User: The target is a solute-binding protein family 3/N-terminal domain-containing protein from Zooshikella ganghwensis, and the starting design is a 70-residue minibinder.

Target sequence: MNYLLRSYPPYSFKKGKELKGVSIDIVSMLFNKASLPYELKIVPLRRAFNMAKTQKYNCVFPVQRTQAREALFQWVSPTLITKTGFYTMEDSPHTIKTIDDVKKMEIGSYSGSAVVDYLEKLGYTIRLTSKEENNVHKLANKRIDVWAADTITSSYYAKKNNVKLKGQLVYLTTLRALACNLETPIEDIEKLQSVLKSMYADGSISKIQSQYH

Starting binder: MEKIGKLQKAEFEVVEEDGKYFVEVELTFFNPETEQITLKGFQVETTNLLEGLKEIFKWAYEQILEAENQ

In silico complex, binder last:
């Protein structure tokens, strides 16, 4: 089965001539434990969705499972759980207990992310960047007061740039799934779902995610 | 037809747990013309180690052969 991923560090990305990331590790372990041979590639997200909709034995992940998408795919869920919060410099004078606390702050985030969509729907103004890593530098240089990011992304870039951050409020939990073509054998979908449940129960998912903190 | 490229890395692993063997392979292919990276993997669970090794090596051989014949 062919599995299509977007480029999004630390979840899925190229490092030299290898594929790395949380999403790579979750899916490779999921399929190995299910005894299903797999093939993984990073492709543009729009292409990945189209291939999974139209081509037998193609899946895309990580995908937000929405009502609009429910009938388009068969689902293995949740393959990834992300928590999004507000991050400040460790020595910041700010305390964030509610979403309203950031309303008068300079909020930085990554353009085209679900994090941004949630806050914009609530009426917040966000300073956007095309590279998530730039938010770490903006925070360190006081060009933004707070960085809205998920926990894995924030930890990854803080460590990479040798910056100490303080996690404040977690305000959103997002469930992501594997979305497979409708002609995928139901037996394979059921096997994958069962294996995924066992991977949560035995701590495999937590162990994979901890390797990227 | 997009070429998958050349084998860059092959990783084989055998783990024993409670009388069962988990035999796995992970193959990384790289196409220098497109810079596409392709990762292929497969694992079998068996009580017969030698049969598991034969199956995994046969699968790996077939994947590498397919890539070379593109």
């Amino acid at each position: 089965m062919n599995y299509l991923l977007r480029s999004y560090p630390p979840y899925s990305f190229k490092k030299g001539k290898e594929l790395k990331g949380v999403s790579i590790d979750i899916v490779s372990m999921l399929f190995n434990k299910a005894s299903l041979p797999y093939e993984l590639k990073i492709v543009p997200l729009r292409r990945a969705f189209n291939m999974a909709k139209t081509q037998k034995y193609n899946c895309v992940f990580p995908v937000q499972r929405t009502q609009a998408r429910e009938a388009l795919f068969q689902w293995v869920s949740p393959t990834l759980i992300t928590k999004t919060g507000f991050y400040t410099m460790e020595d910041s004078p700010h305390t964030i207990k509610t979403i309203d606390d950031v309303k008068k702050m300079e909020i930085g985030s990554y353009s085209g992310s679900a994090v941004v969509d949630y806050l914009e729907k609530l009426g917040y103004t966000i300073r956007l960047t095309s590279k998530e890593e730039n938010n770490v530098h903006k925070l360190a240089n006081k060009r933004i007061d707070v960085w809205a990011a998920d926990t894995i992304t924030s930890s990854y870039y803080a460590k990479k740039n040798n910056v100490k951050l303080k996690g404040q409020l977690v305000y959103l939990t997002t469930l992501r799934a594997l979305a497979c073509n409708l002609e995928t054998p139901i037996e394979d979908i059921e096997k994958l779902q069962s294996v995924l449940k066992s991977m949560y129960a035995d701590g495999s998912i937590s162990k994979i995610q901890s390797q990227y903190h | 037809m997009e070429k998958i490229g050349k084998l860059q890395k092959a990783e084989f692993e055998v783990v024993e747990e409670d009388g069962k063997y988990f035999v796995e392979v992970e193959l990384t292919f790289f196409n220098p013309e497109t810079e596409q990276i392709t990762l292929k993997g497969f694992q079998v669970e068996t009580t017969n180690l030698l049969e598991g090794l034969k199956e995994i090596f046969k699968w790996a051989y077939e994947q590498i052969l397919e890539a070379e014949n593109q």

How does this design sit on the target?

Advisor: The structures and binding outcomes here are all computational estimates, and none has been measured. The binder lays its third strand alongside a target strand, with binder Leu39 and Gly41 making backbone hydrogen bonds to target Leu40 and Tyr38.

On one side of this pairing, binder Ile37 rests against target Lys14, Lys17, Glu18 and Leu19, and binder Gln8 and Phe30 also touch Lys17. On the other, binder Phe42 and Trp59 meet target Pro37, while binder Gln43 reaches target Asn32 and Ser35. Salt bridges join binder Lys9 to target Glu18 and binder Lys40 to target Glu39.

User: Call the best design so far the parent. What happens with F30M?

Advisor: Predicted binding is unchanged. On the binder's second strand, methionine lies against target Lys17 as the phenylalanine does, and either can offer a nonpolar surface to the lysine's long carbon chain. Binder Glu35 gains a salt bridge with target Lys14, while binder Gln8 loses touch with Lys17. The starting design remains the parent.

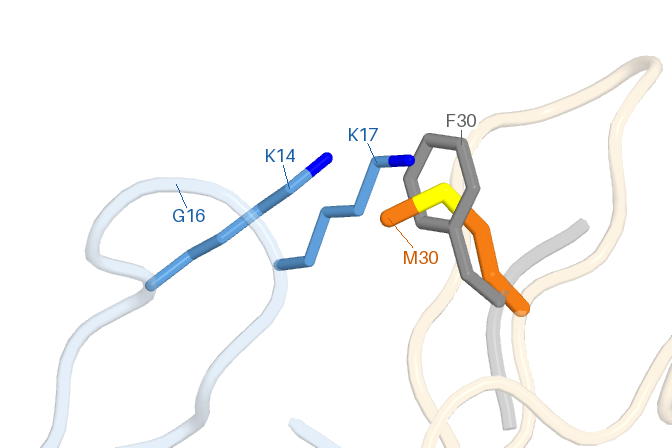
F30M beside target Lys14, Gly16 and Lys17, with the old side chain in gray, the new one in orange and the target's residues in blue. Dashes in these pictures mark polar contacts in a single prediction; the text follows the consensus of the predictions, so the two can differ.

User: What does L39Q do?

Advisor: It improves predicted binding. Like the leucine, binder Gln39 pairs its backbone with target Leu40 and packs against that residue. Its amide also allows a hydrogen bond to target Tyr38, which a leucine side chain cannot make, and nearby binder Gln36 comes to rest on target Lys41. Either new contact may contribute, but this step does not separate them. L39Q is carried forward.

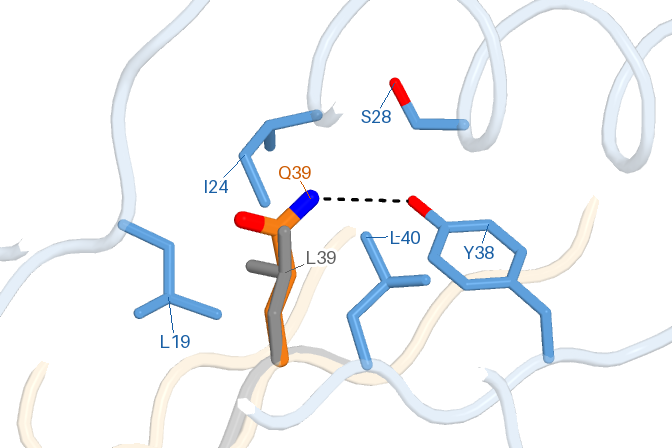
L39Q with target Leu19, Ile24, Ser28, Tyr38 and Leu40.

User: How does Q36N compare with that parent?

Advisor: There is no real change in predicted binding. Asparagine keeps the amide but is one carbon shorter, and at this third-strand position it leaves target Lys41 and only grazes target Lys14. The Lys41 contact therefore seems dispensable. The parent keeps Gln36.

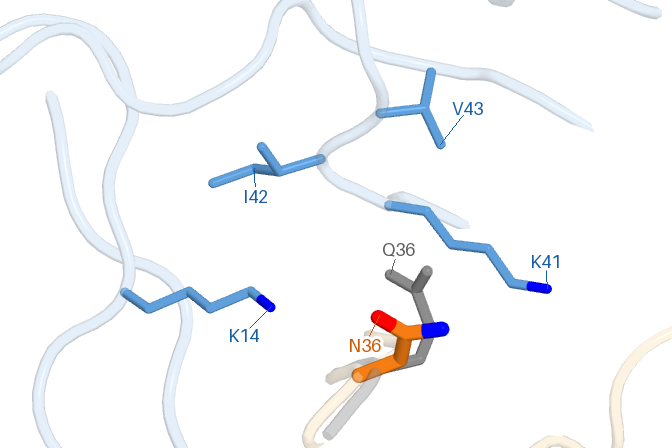
Q36N near target Lys14, Lys41, Ile42 and Val43.

User: What about a larger ring, with F30W?

Advisor: Predicted binding stays the same. Binder Trp30 leans on target Lys17 just as Phe30 does, and the larger ring finds no further partner. Extra surface apparently adds little against this flexible lysine, so Phe30 stays.

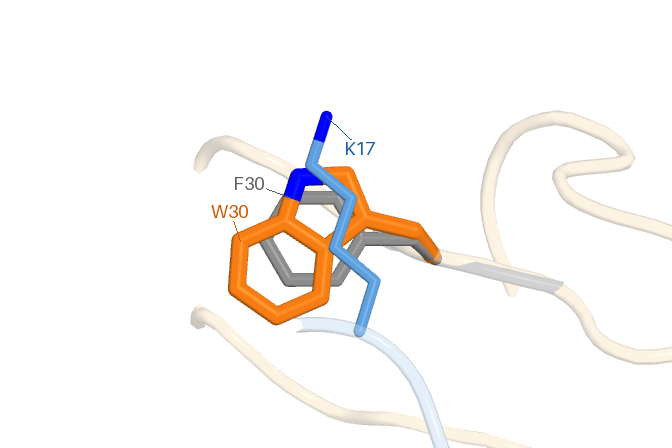
F30W next to target Lys17.

User: What comes of K9S?

Advisor: Predicted binding is reduced. Lys9, on the binder's first strand, forms a salt bridge with target Glu18. Serine is short and uncharged, and it makes no lasting contact with the target. The missing charge pair is the likely cause, and the parent retains Lys9.

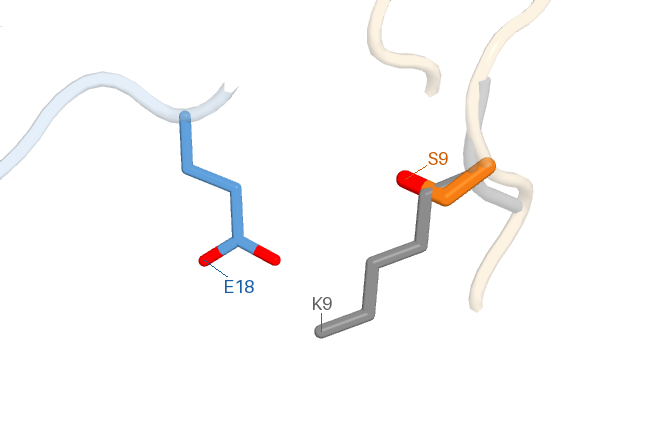
K9S opposite target Glu18.

User: And reversing a charge with E24R?

Advisor: This mutation improves predicted binding. In the parent, Glu24 on the binder's second strand lies against Asn32 in a target helix. Arginine only brushes that residue, but binder Gln43 gains a hydrogen bond to the Asn32 backbone.

The benefit may thus be indirect, with the change at position 24 letting Gln43 settle against the helix. The arginine shows no salt bridge to the target, so the contacts give no direct role to its charge. The parent now carries L39Q+E24R.

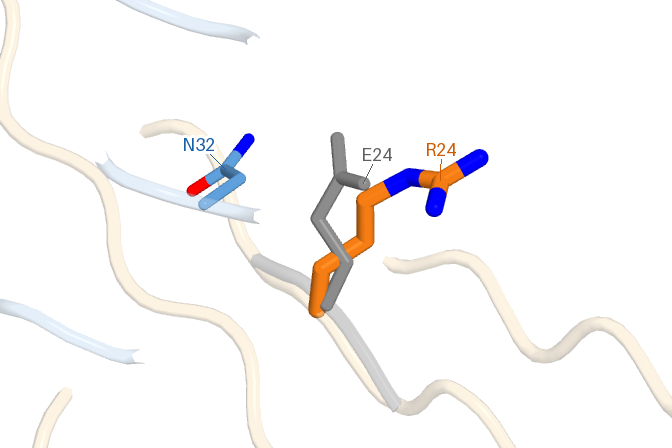
E24R beside target Asn32.

User: What if leucine returns, with Q39L?

Advisor: Predicted binding is unchanged. Both residues keep the backbone pairing and packing with target Leu40, and binder Leu39 adds a nonpolar contact with target Leu19. Elsewhere, binder Glu26 hydrogen-bonds to target Tyr38, and binder Gln36 to the backbone of target Ile42.

Gln39 shows no hydrogen bond to Tyr38 in this parent, which may be why replacing it costs nothing. Its earlier advantage seems to depend on the surrounding design, since with binder Arg24 present either side chain serves. Gln39 is retained.

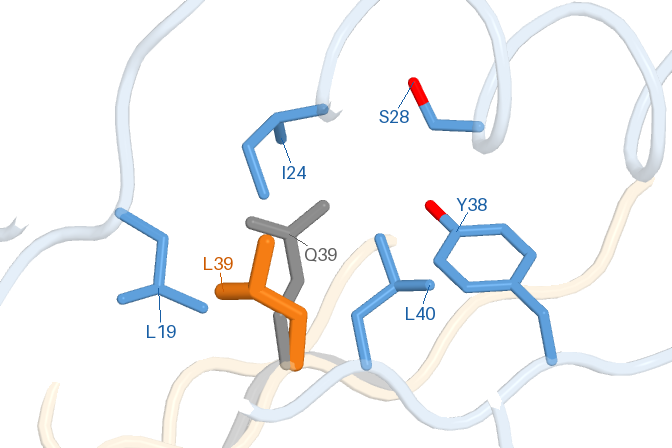
Q39L with target Leu19, Ile24, Ser28, Tyr38 and Leu40.

User: Does V44A make a difference?

Advisor: It leaves predicted binding where it is. Binder Val44 lies on the third strand just beyond the main contacts and only skims target Ser35, as does alanine. Trimming the side chain seems to remove little that the target uses. The parent keeps valine.

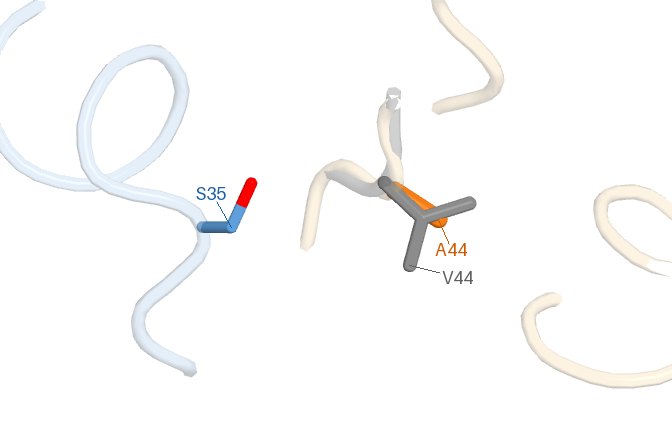
V44A near target Ser35.

User: How about its neighbour, with E45Y?

Advisor: Again predicted binding is unchanged. Glutamate and tyrosine differ greatly in charge and shape, yet at binder position 45 each makes only glancing contact with target Ser35. This suggests that the position lies at the fringe of the interface. The hydrogen bond from binder Gln36 to the target Ile42 backbone reappears without an evident benefit, and Glu45 stays.

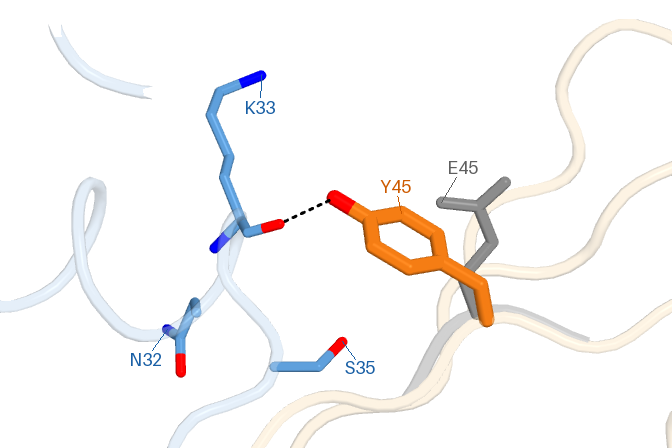
E45Y alongside target Asn32, Lys33 and Ser35.

User: What does adding a hydroxyl with F30Y do?

Advisor: Predicted binding holds level. Binder Tyr30 rests on target Lys17 like the phenylalanine, and its hydroxyl finds no hydrogen-bond partner on the target. Binder Gln36 again bonds to the target Ile42 backbone. With methionine, tryptophan and tyrosine all matching phenylalanine, position 30 appears to accept a range of sizeable, mostly nonpolar side chains. The mutation is not kept.

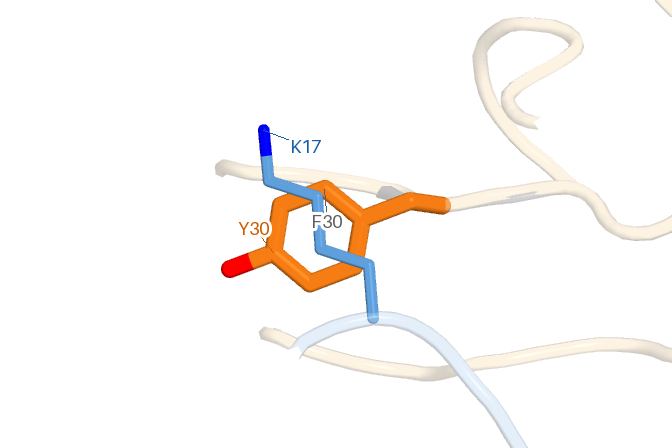
F30Y next to target Lys17.

User: What is the effect of Q8M?

Advisor: No change shows in predicted binding. Gln8, on the binder's first strand, packs against target Lys17, whereas the less polar methionine hardly reaches it. The bond between binder Gln36 and the target Ile42 backbone is present here too. Close contact from position 8 seems to matter little, and the parent keeps Gln8.

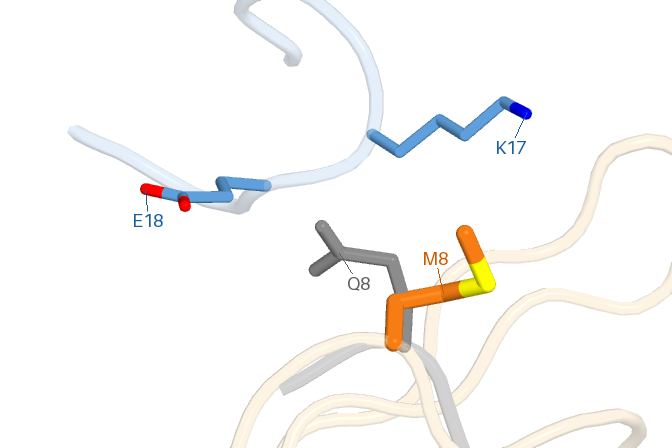
Q8M near target Lys17 and Glu18.

User: How does K40G fare?

Advisor: It reduces predicted binding. Binder Lys40 sits in the middle of the paired strand, where it both lies along target Glu39 and forms a salt bridge with it. Glycine can do neither, and only lightly touches target Tyr38 and Glu39.

The neighbours shift as well. Binder Gln39 stops packing on target Leu40 and instead meets target Leu19, hydrogen-bonding to its backbone, while binder Gln36 leaves target Lys41. The lost salt bridge probably matters, but glycine's flexibility may also loosen the strand, and this mutation cannot tell those effects apart. Lys40 stays.

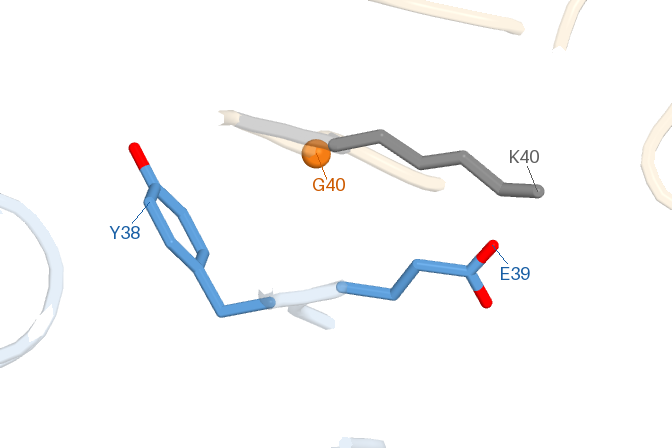
K40G opposite target Tyr38 and Glu39.

User: What about a long, charged side chain, with Q36R?

Advisor: The result is unchanged predicted binding. Binder Arg36 keeps the glutamine's contact with target Lys41 and adds a hydrogen bond to the backbone of target Ile42, but it also brings a positive charge close to target Arg47. Attraction and repulsion may cancel. However, the Ile42 bond brings no gain in other variants either, so both effects could simply be small. Gln36 remains in the parent.

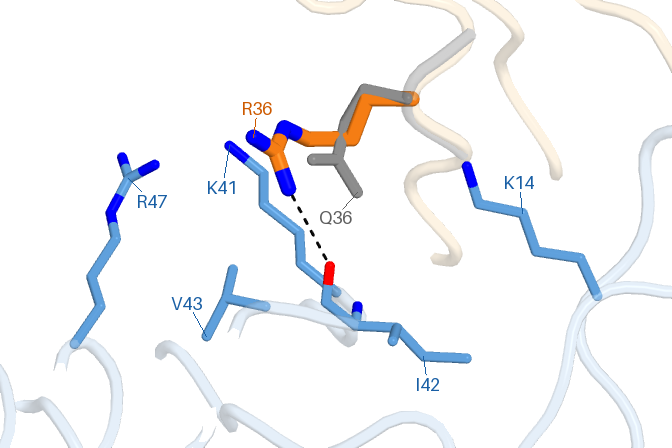
Q36R among target Lys14, Lys41, Ile42, Val43 and Arg47.

User: And Q8K?

Advisor: Predicted binding is unaffected. Binder Lys8 packs on target Lys17 as the glutamine does, though it puts like charges close together, and binder Gln36 once more bonds to the target Ile42 backbone. Flexible lysines can often turn their charged tips toward water, which may explain the tolerance. The parent keeps Gln8.

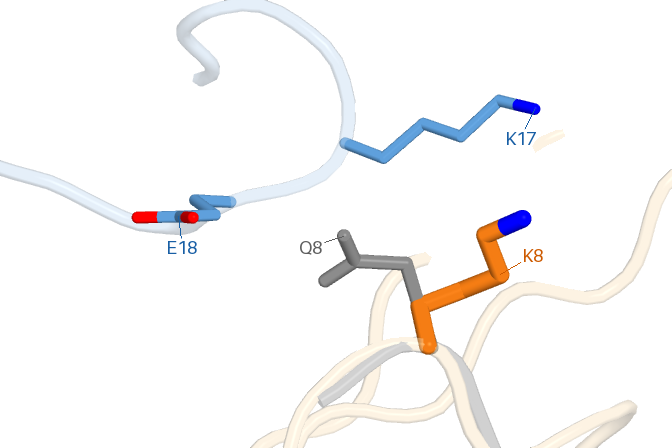
Q8K near target Lys17 and Glu18.

User: What happens with T38V?

Advisor: Predicted binding is about the same. Thr38, on the binder's third strand, touches target Glu39 and Lys41. Valine has a similar branched shape, with a methyl in place of the hydroxyl, and keeps only the Glu39 contact. Binder Gln36 also loses target Lys41, so that lysine again looks like an optional partner. Thr38 is retained.

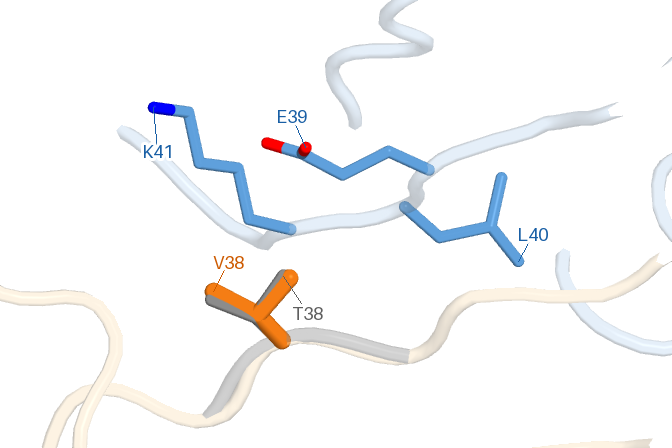
T38V beside target Glu39, Leu40 and Lys41.

User: Which design is best overall?

Advisor: It is the one carrying L39Q+E24R, whose predicted binding is greatly improved over the start.

Final binder: MEKIGKLQKAEFEVVEEDGKYFVRVELTFFNPETEQITQKGFQVETTNLLEGLKEIFKWAYEQILEAENQ

Its interface is predicted with confidence. It preserves the original strand pairing and salt bridges, and adds the hydrogen bond from binder Gln43 to the target Asn32 backbone and the contact between binder Gln36 and target Lys41. Binder Glu2 also forms a salt bridge with target Arg47, though no step tests its contribution.

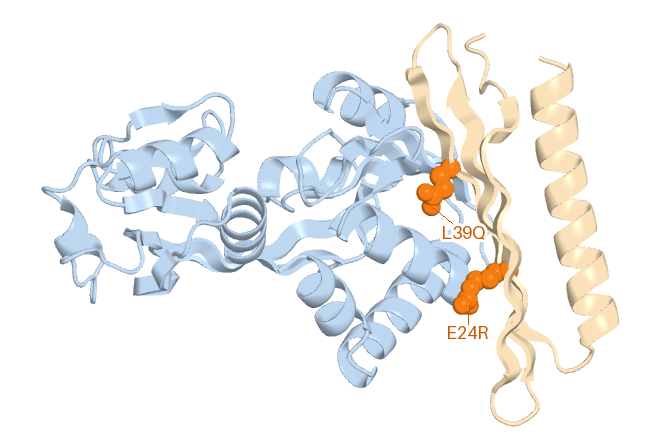
The whole final complex, with the target in pale blue, the binder in pale orange and the side chains that differ from the start as orange spheres.

User: So what does this target want from a binder?

Advisor: The predictions favor a strand that pairs with target Tyr38 and Leu40 through the backbone of binder positions 41 and 39, supported by long, positive side chains at binder positions 9 and 40 facing target Glu18 and Glu39. Binder Ile37, Phe42 and Trp59 supply nonpolar packing around this pairing, although none is varied here.

Near target Asn32, arginine is favored over glutamate at binder position 24, possibly because it helps binder Gln43 bond to the helix. Glutamine is favored at binder position 39 before that mutation, and leucine does as well after it. Binder position 30 accepts methionine or an aromatic ring against target Lys17, while positions 8, 36, 38, 44 and 45 tolerate the substitutions tried without gaining from them.

The changes to avoid are those that replace binder Lys9 or Lys40 with a small, uncharged residue, since each removes a salt bridge and reduces predicted binding.